The target is a nuclear transport factor 2 family protein from the Terrabacteria group, with this sequence: MTPKELFDRQMEYLQAKAVDPLIDNNYNEDAELISLVGDPFVVKGSAALKTHFRNYLAQTGDFQEIVLTKVVETEDTFAVEAQVTLNQNGQIIQIGVYDAFHLQNGKIARHFTGIK

The binder is a nanobody, which starts as: QVQLVESGGGSAQPGGSLRLSCAVSGSISDIYLAGWFRQAPGKQRELVARITVSDGVTNYADSVKGRFTISRDNGWNTVYLQSNSLKPEDSAVYYCNVGGRNSEYLIFRSYWGQGTQVTVSS

The site joins a helical face of the target, including Asp8, Glu12, Tyr13, Gln15 and Ala16, to a strand region running from Asp62 to Leu68. The nanobody's CDR1 and CDR2 loops meet the helix, while CDR3 pairs with the strand through backbone hydrogen bonds. Numbering is sequential along each chain and follows no antibody scheme.

Nothing here has been assayed: every structure and every effect on binding is a model's prediction. Each step swaps binder residues in the incumbent, the best design so far, and is dropped unless it improves on it.

## Step 1: Arg50 and Ser110

Binder Arg50 hydrogen-bonds to the backbone of target Gln15, and binder Ser110 pairs backbones with target Gln64. Would you expect p.Arg50Lys with p.Ser110Pro to help this binder engage the target?

No, it should hinder engagement severely. The lysine keeps the arginine's contacts, but the proline loses the backbone bond. Having no amide hydrogen, proline suits strand pairing poorly and is the likelier culprit.

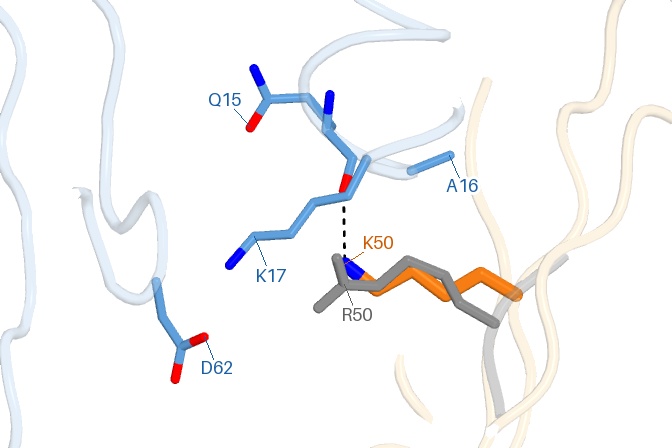
p.Arg50Lys near target Gln15 and Ala16, with the old side chain gray, the new one orange and target residues blue. Dashes in these pictures mark polar contacts in a single prediction; the text goes by what most predictions agree on, which may be fewer bonds.

## Step 2: Phe108

Binder Phe108 rests against target Gln15, Phe63, Gln64 and Ile66. What's p.Phe108Tyr likely to do to binding?

Likely enhance it, so this becomes the incumbent. The pose shifts: the ring now lies against target Met11, Ile66 and Leu68, and the backbone bond to Ile66 survives. Binder Tyr32 gains a hydrogen bond to target Gln15, while binder Arg101 loses both a salt bridge to target Asp8 and an unfavorable approach to target Lys4. The benefit may come from this whole rearrangement.

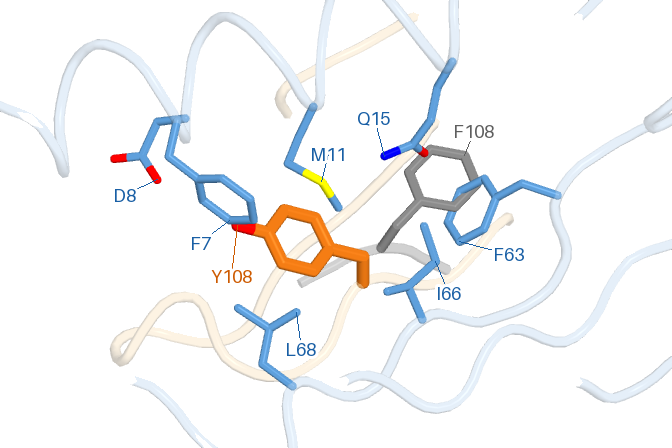
p.Phe108Tyr among target Met11, Phe63, Ile66 and Leu68.

## Step 3: Leu106 and Ser110

Binder Leu106 now touches and pairs backbones with target Leu68, while binder Ser110 bonds to the backbones of target Phe63 and Gln64. Is the variant with p.Leu106Val and p.Ser110Ile predicted to be the better binder here?

No, it is predicted to be far worse. Valine keeps both Leu68 contacts. Isoleucine touches target Gln15 and Phe63 but has no hydroxyl to bond with the Phe63 backbone. That loss may matter, though neither swap is tested alone.

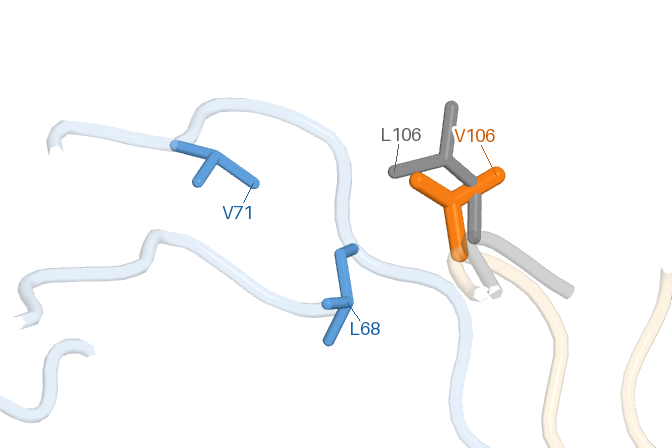
p.Leu106Val beside target Leu68 and Val71.

## Step 4: Val53 and Leu106

Binder Val53 only grazes target Glu12, and binder Leu106 leans on target Leu68. Would you expect p.Val53Ile with p.Leu106Phe to help engagement?

No, it should hinder it greatly. Isoleucine remains peripheral, while phenylalanine keeps the backbone bond but loses side-chain contact with Leu68. Binder Arg101 also loses its salt bridge to target Glu12. A rigid ring may fit here less well than a branched aliphatic chain.

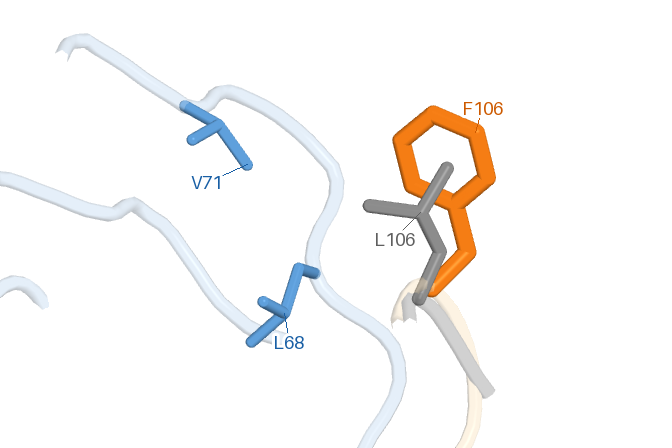
p.Leu106Phe beside target Leu68 and Val71.

## Step 5: Val57

Binder Val57 sits against target Tyr13 and Pro21. What's p.Val57Thr likely to do to binding?

Likely diminish it sharply. Threonine touches the same two residues, so the contacts do not explain the drop. Replacing a methyl with a hydroxyl may be costly against these largely nonpolar rings.

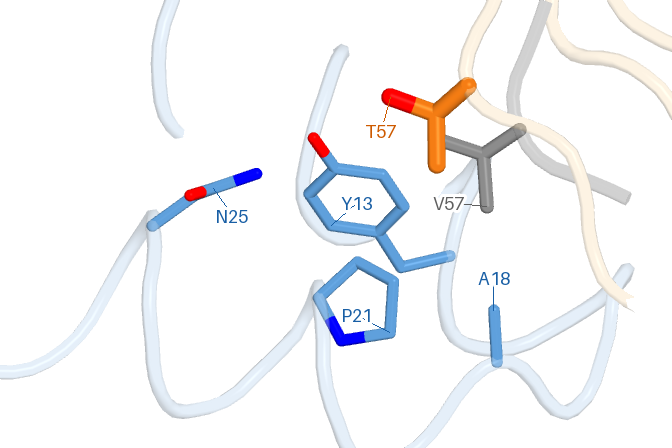
p.Val57Thr near target Tyr13 and Pro21.

## Step 6: Tyr108

Binder Tyr108 covers target Met11, Ile66 and Leu68. Is the p.Tyr108Ser variant predicted to be the better binder?

No, it is predicted to be much worse, and the model cannot place it reliably on the target. Serine keeps a hydroxyl but discards the ring, suggesting that bulk against this hydrophobic patch anchors the interface.

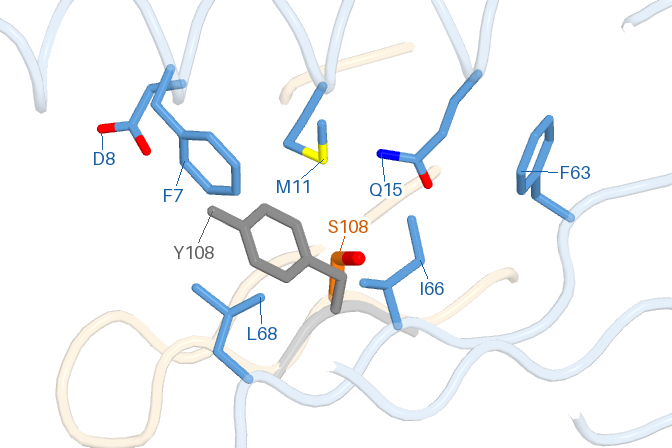
p.Tyr108Ser with target Met11, Ile66 and Leu68.

## Step 7: Arg50 and Val57

Binder Arg50 reaches the target's Gln15 backbone and Ala16, and binder Val57 meets target Tyr13 and Pro21. Would you expect p.Arg50Leu with p.Val57Thr to help engagement?

No, it should hinder it badly. Leucine still touches Ala16 but cannot make the hydrogen bond, and threonine has no lasting contact. Since the threonine swap fares very poorly alone, the leucine's share is unclear.

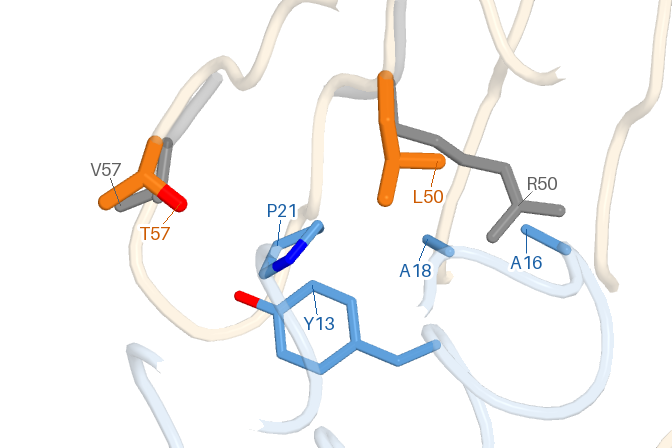
p.Arg50Leu and p.Val57Thr near target Tyr13, Ala16 and Pro21, with the old binder laid onto the new pose.

## Step 8: Leu106 and Ile107

Binder Leu106 pairs with target Leu68, and binder Ile107 rests on target Val67. What are p.Leu106Asp and p.Ile107Pro likely to do to binding?

Likely diminish it greatly. Proline touches target Glu65 and Val67, but aspartate loses its hold on the target, backbone bond included. A charge beside a leucine and a proline within a strand could each disrupt the pairing.

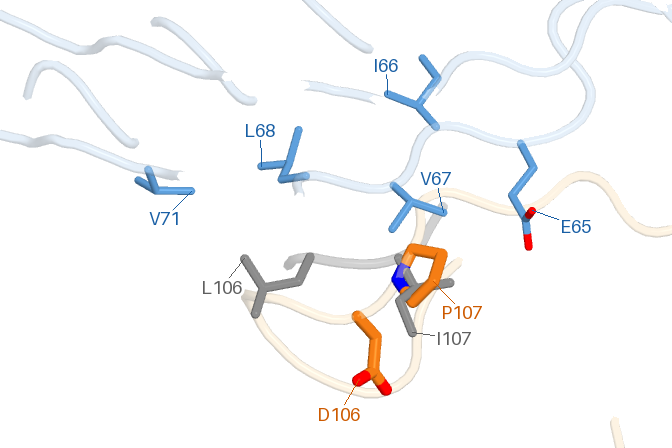
p.Leu106Asp and p.Ile107Pro along target Glu65 to Leu68.

## Step 9: Ser54 and Gly99

Binder Ser54 hydrogen-bonds to target Glu12, while binder Gly99 makes no consistent contact. Is the variant with p.Ser54Arg and p.Gly99His predicted to be the better binder?

Yes, it is predicted to be better, and both swaps join the incumbent. Arginine forms a salt bridge with Glu12 and lies along target Arg9. Histidine hydrogen-bonds to target Gln15 and touches target Phe63. Binder Arg50 meanwhile moves its bond to the backbone of target Ala16. Charge pairing and the added histidine contacts could both contribute.

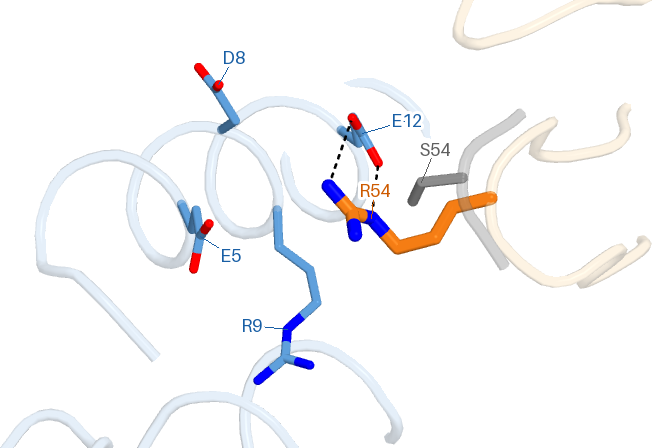
p.Ser54Arg near target Arg9 and Glu12.

## Step 10: Asp55 and Arg109

Binder Asp55 hydrogen-bonds to target Tyr13, and binder Arg109 forms a salt bridge with target Glu65. Would you expect p.Asp55Ser with p.Arg109Thr to help engagement?

No, it should hinder it severely, and no trustworthy pose emerges. Small neutral side chains replace charged partners at both the helix and the strand, so either loss could be responsible.

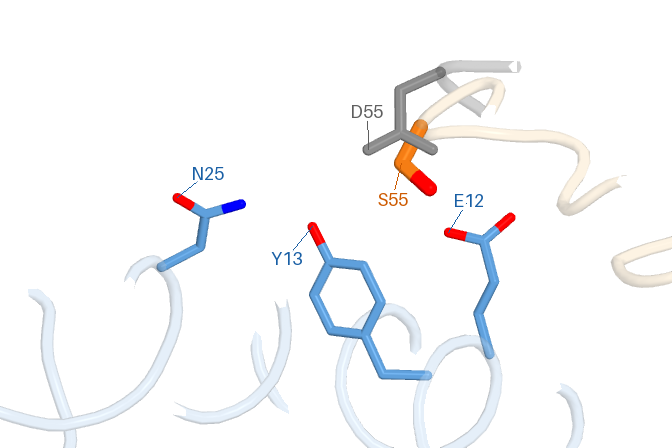
p.Asp55Ser with target Glu12, Tyr13 and Asn25.

## Step 11: Asp55 and Arg109

The incumbent still ties Asp55 to target Tyr13 and Arg109 to target Glu65. What are p.Asp55Asn and p.Arg109Ser likely to do to binding?

Likely diminish it sharply. Asparagine preserves the hydrogen bond, though it no longer nestles against Tyr13, and serine only brushes target Gln64 and Glu65. The missing salt bridge is a plausible cause, but the aspartate's charge may count too.

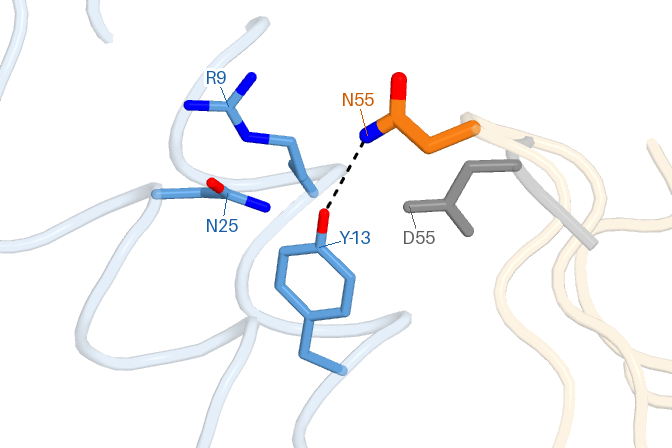
p.Asp55Asn near target Arg9 and Tyr13.

## Step 12: Leu33 and Ser110

Binder Leu33 touches target Gln15 and Ala16, and binder Ser110 pairs with target Gln64. Is the variant with p.Leu33Ile and p.Ser110Lys predicted to be the better binder?

No, it is predicted to be comparable, so the incumbent stays. Both positions keep their contacts, and lysine adds a salt bridge to target Asp62. That bridge may be worth little in competition with water, or the other swap may offset it.

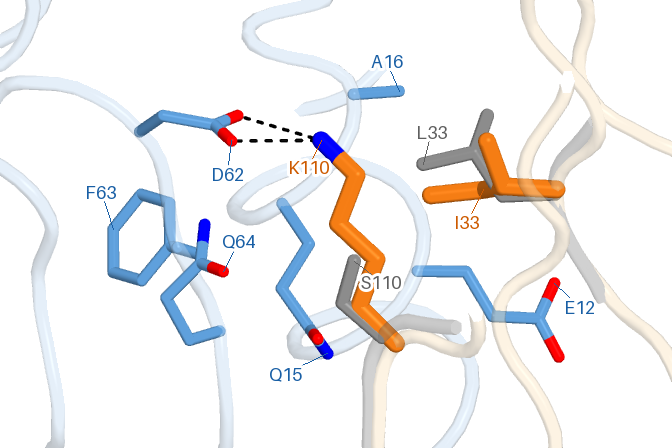
p.Leu33Ile and p.Ser110Lys with target Gln15, Ala16, Asp62 and Gln64.

## Step 13: Thr52 and Ser110

Binder Thr52 just reaches target Ala16, while binder Ser110 lies against target Gln64. Would you expect p.Thr52Tyr with p.Ser110Asn to help engagement?

No, it should hinder it. Tyrosine makes fuller contact with Ala16 and asparagine keeps the strand pairing, but binder Asp55 loses its hydrogen bond to target Tyr13. The large ring may displace its CDR2 neighbor.

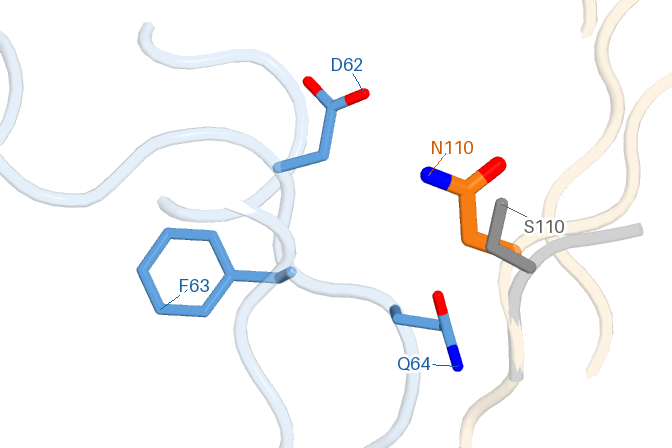
p.Ser110Asn beside target Asp62, Phe63 and Gln64.

## Step 14: Ser110

Binder Ser110 holds its backbone bond to target Gln64. What's p.Ser110Asp likely to do to binding?

Likely diminish it. Aspartate keeps the same contacts, so these offer no explanation. Its charge may be unwelcome near target Asp62, the residue that lysine reaches from this position.

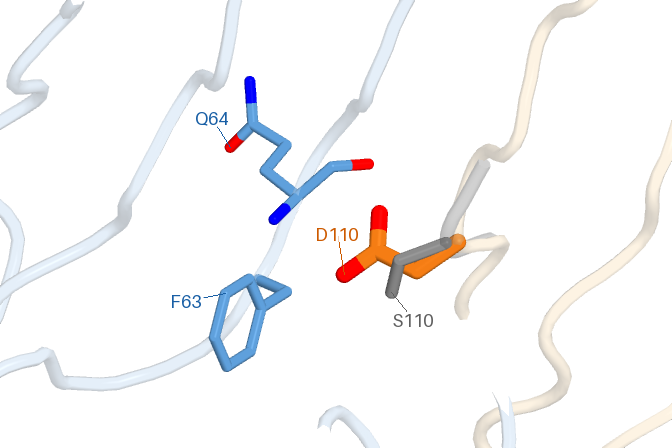
p.Ser110Asp beside target Phe63 and Gln64.

## Step 15: Arg54 and Arg101

Binder Arg54 and Arg101 both form salt bridges with target Glu12, and they touch target Arg9 and Asp8 respectively. Is the variant with p.Arg54Tyr and p.Arg101His predicted to be the better binder?

No, it is predicted to be far worse. Tyrosine keeps the Arg9 contact, histidine makes no steady one, and both bridges vanish. Glu12 appears to need a positive partner, though which arginine matters more is unresolved.

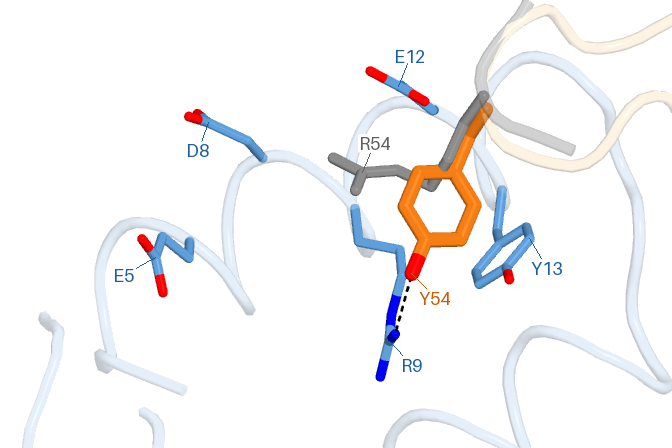
p.Arg54Tyr near target Arg9, Glu12 and Tyr13.

## Step 16: Asp55 and Val57

Binder Asp55 bonds to target Tyr13, while binder Val57 now only skims target Ala18. Would you expect p.Asp55Tyr with p.Val57Thr to help engagement?

No, it should hinder it greatly. Tyrosine lies against target Arg9 and Tyr13 without the hydrogen bond, and binder Arg54 loses contact with Arg9. Threonine finds no stable partner and is already suspect from step 5, so the tyrosine cannot be judged separately.

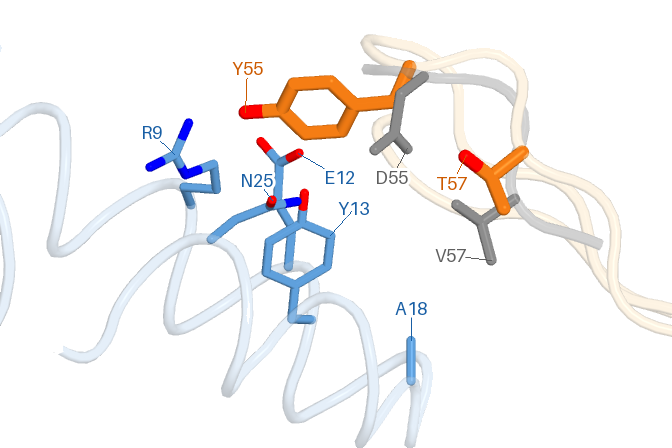
p.Asp55Tyr and p.Val57Thr near target Arg9, Tyr13 and Ala18.

## Step 17: Thr52 and Leu106

Binder Thr52 grazes target Ala16, and binder Leu106 touches and pairs with target Leu68. What are p.Thr52Val and p.Leu106Ile likely to do to binding?

Likely enhance it, and both swaps are carried forward. Valine lightly touches target Glu12, Tyr13 and Ala16, isoleucine keeps both Leu68 contacts, and binder Arg54 and Arg101 settle against Glu12. Isoleucine favors strands while retaining leucine's bulk, and valine makes its spot less polar. Either could help, but the contacts do not say which.

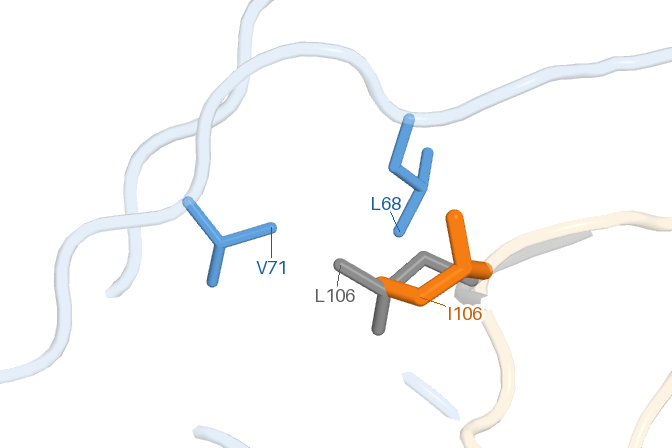
p.Leu106Ile beside target Leu68 and Val71.

## Step 18: Tyr105

Binder Tyr105 leans on target Asp8. Is the p.Tyr105Asn variant predicted to be the better binder?

No, it is predicted to be about equal, so tyrosine stays. Asparagine hydrogen-bonds to Asp8, apparently an even trade for the ring's contact.

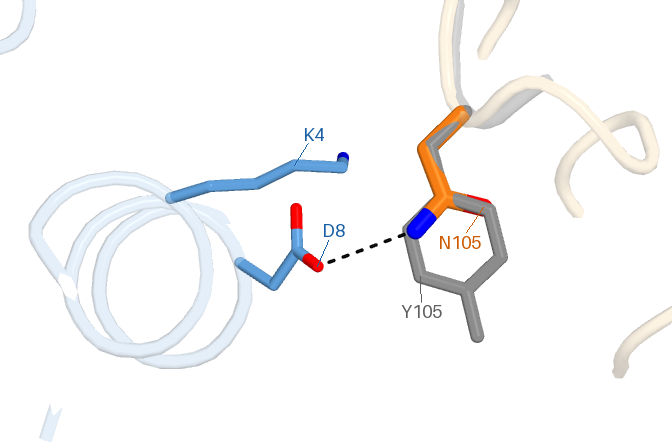
p.Tyr105Asn near target Lys4 and Asp8.

## Step 19: Arg109 and Ser110

Binder Arg109 forms its salt bridge with target Glu65, and binder Ser110 pairs with target Gln64. Would you expect p.Arg109Gly with p.Ser110Tyr to help engagement?

No, it should hinder it severely. Glycine merely brushes Gln64, and tyrosine touches it without the backbone bond. Losing both links probably loosens this end of the strand pairing.

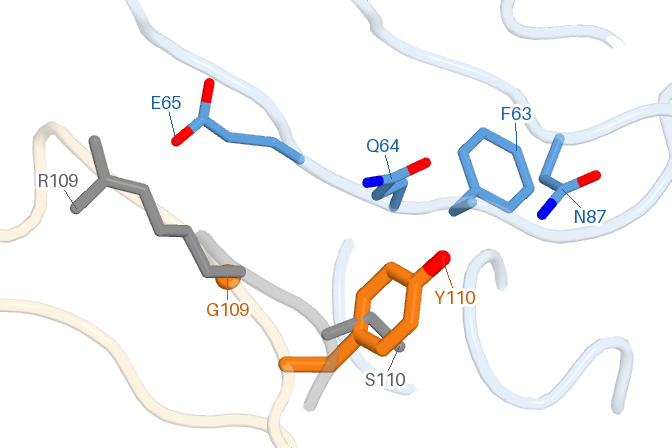
p.Arg109Gly and p.Ser110Tyr along target Phe63, Gln64 and Glu65.

## The resulting design

The best design comes from step 17 and carries p.Thr52Val, p.Ser54Arg, p.Gly99His, p.Leu106Ile and p.Phe108Tyr. It is predicted to bind far better than the starting nanobody, with a confidently modelled interface.

Its sequence is: QVQLVESGGGSAQPGGSLRLSCAVSGSISDIYLAGWFRQAPGKQRELVARIVVRDGVTNYADSVKGRFTISRDNGWNTVYLQSNSLKPEDSAVYYCNVHGRNSEYIIYRSYWGQGTQVTVSS

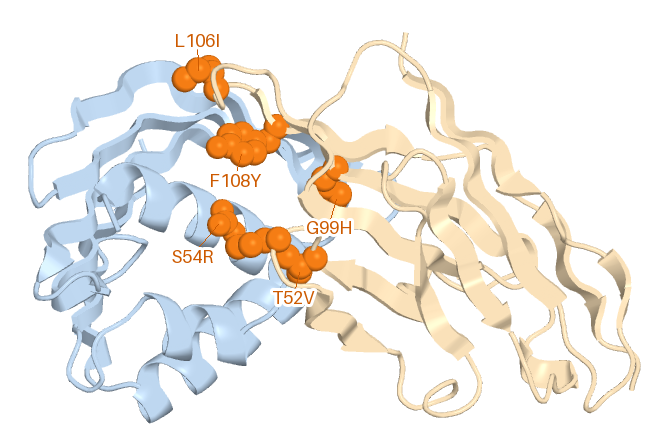
The whole final complex, with the target pale blue, the binder pale orange and side chains that differ from the start as orange spheres.

## What does this target want from a binder?

Along the strand, the predictions favor backbone pairing of binder positions 106, 108 and 110 with target Leu68, Ile66 and Gln64. Position 108 needs a large ring, with tyrosine the best tried, over target Met11, Ile66 and Leu68. Position 106 suits isoleucine or leucine, 109 an arginine facing target Glu65, and 110 serine or possibly lysine.

On the helix, they favor binder arginines at 54 and 101 around target Glu12, Asp55 bonding to target Tyr13, Tyr32 and His99 bonding to target Gln15, and Arg50 reaching the backbone of target Ala16. Valine suits binder positions 52 and 57, while 105 accepts tyrosine or asparagine. Many of these preferences rest on paired swaps or modelled contacts alone.

The clearest predicted penalties come from single swaps in the binder: serine at 108, threonine at 57 and aspartate at 110. Paired swaps also argue against putting proline in the pairing strand or giving up the salt bridges to target Glu12 and Glu65.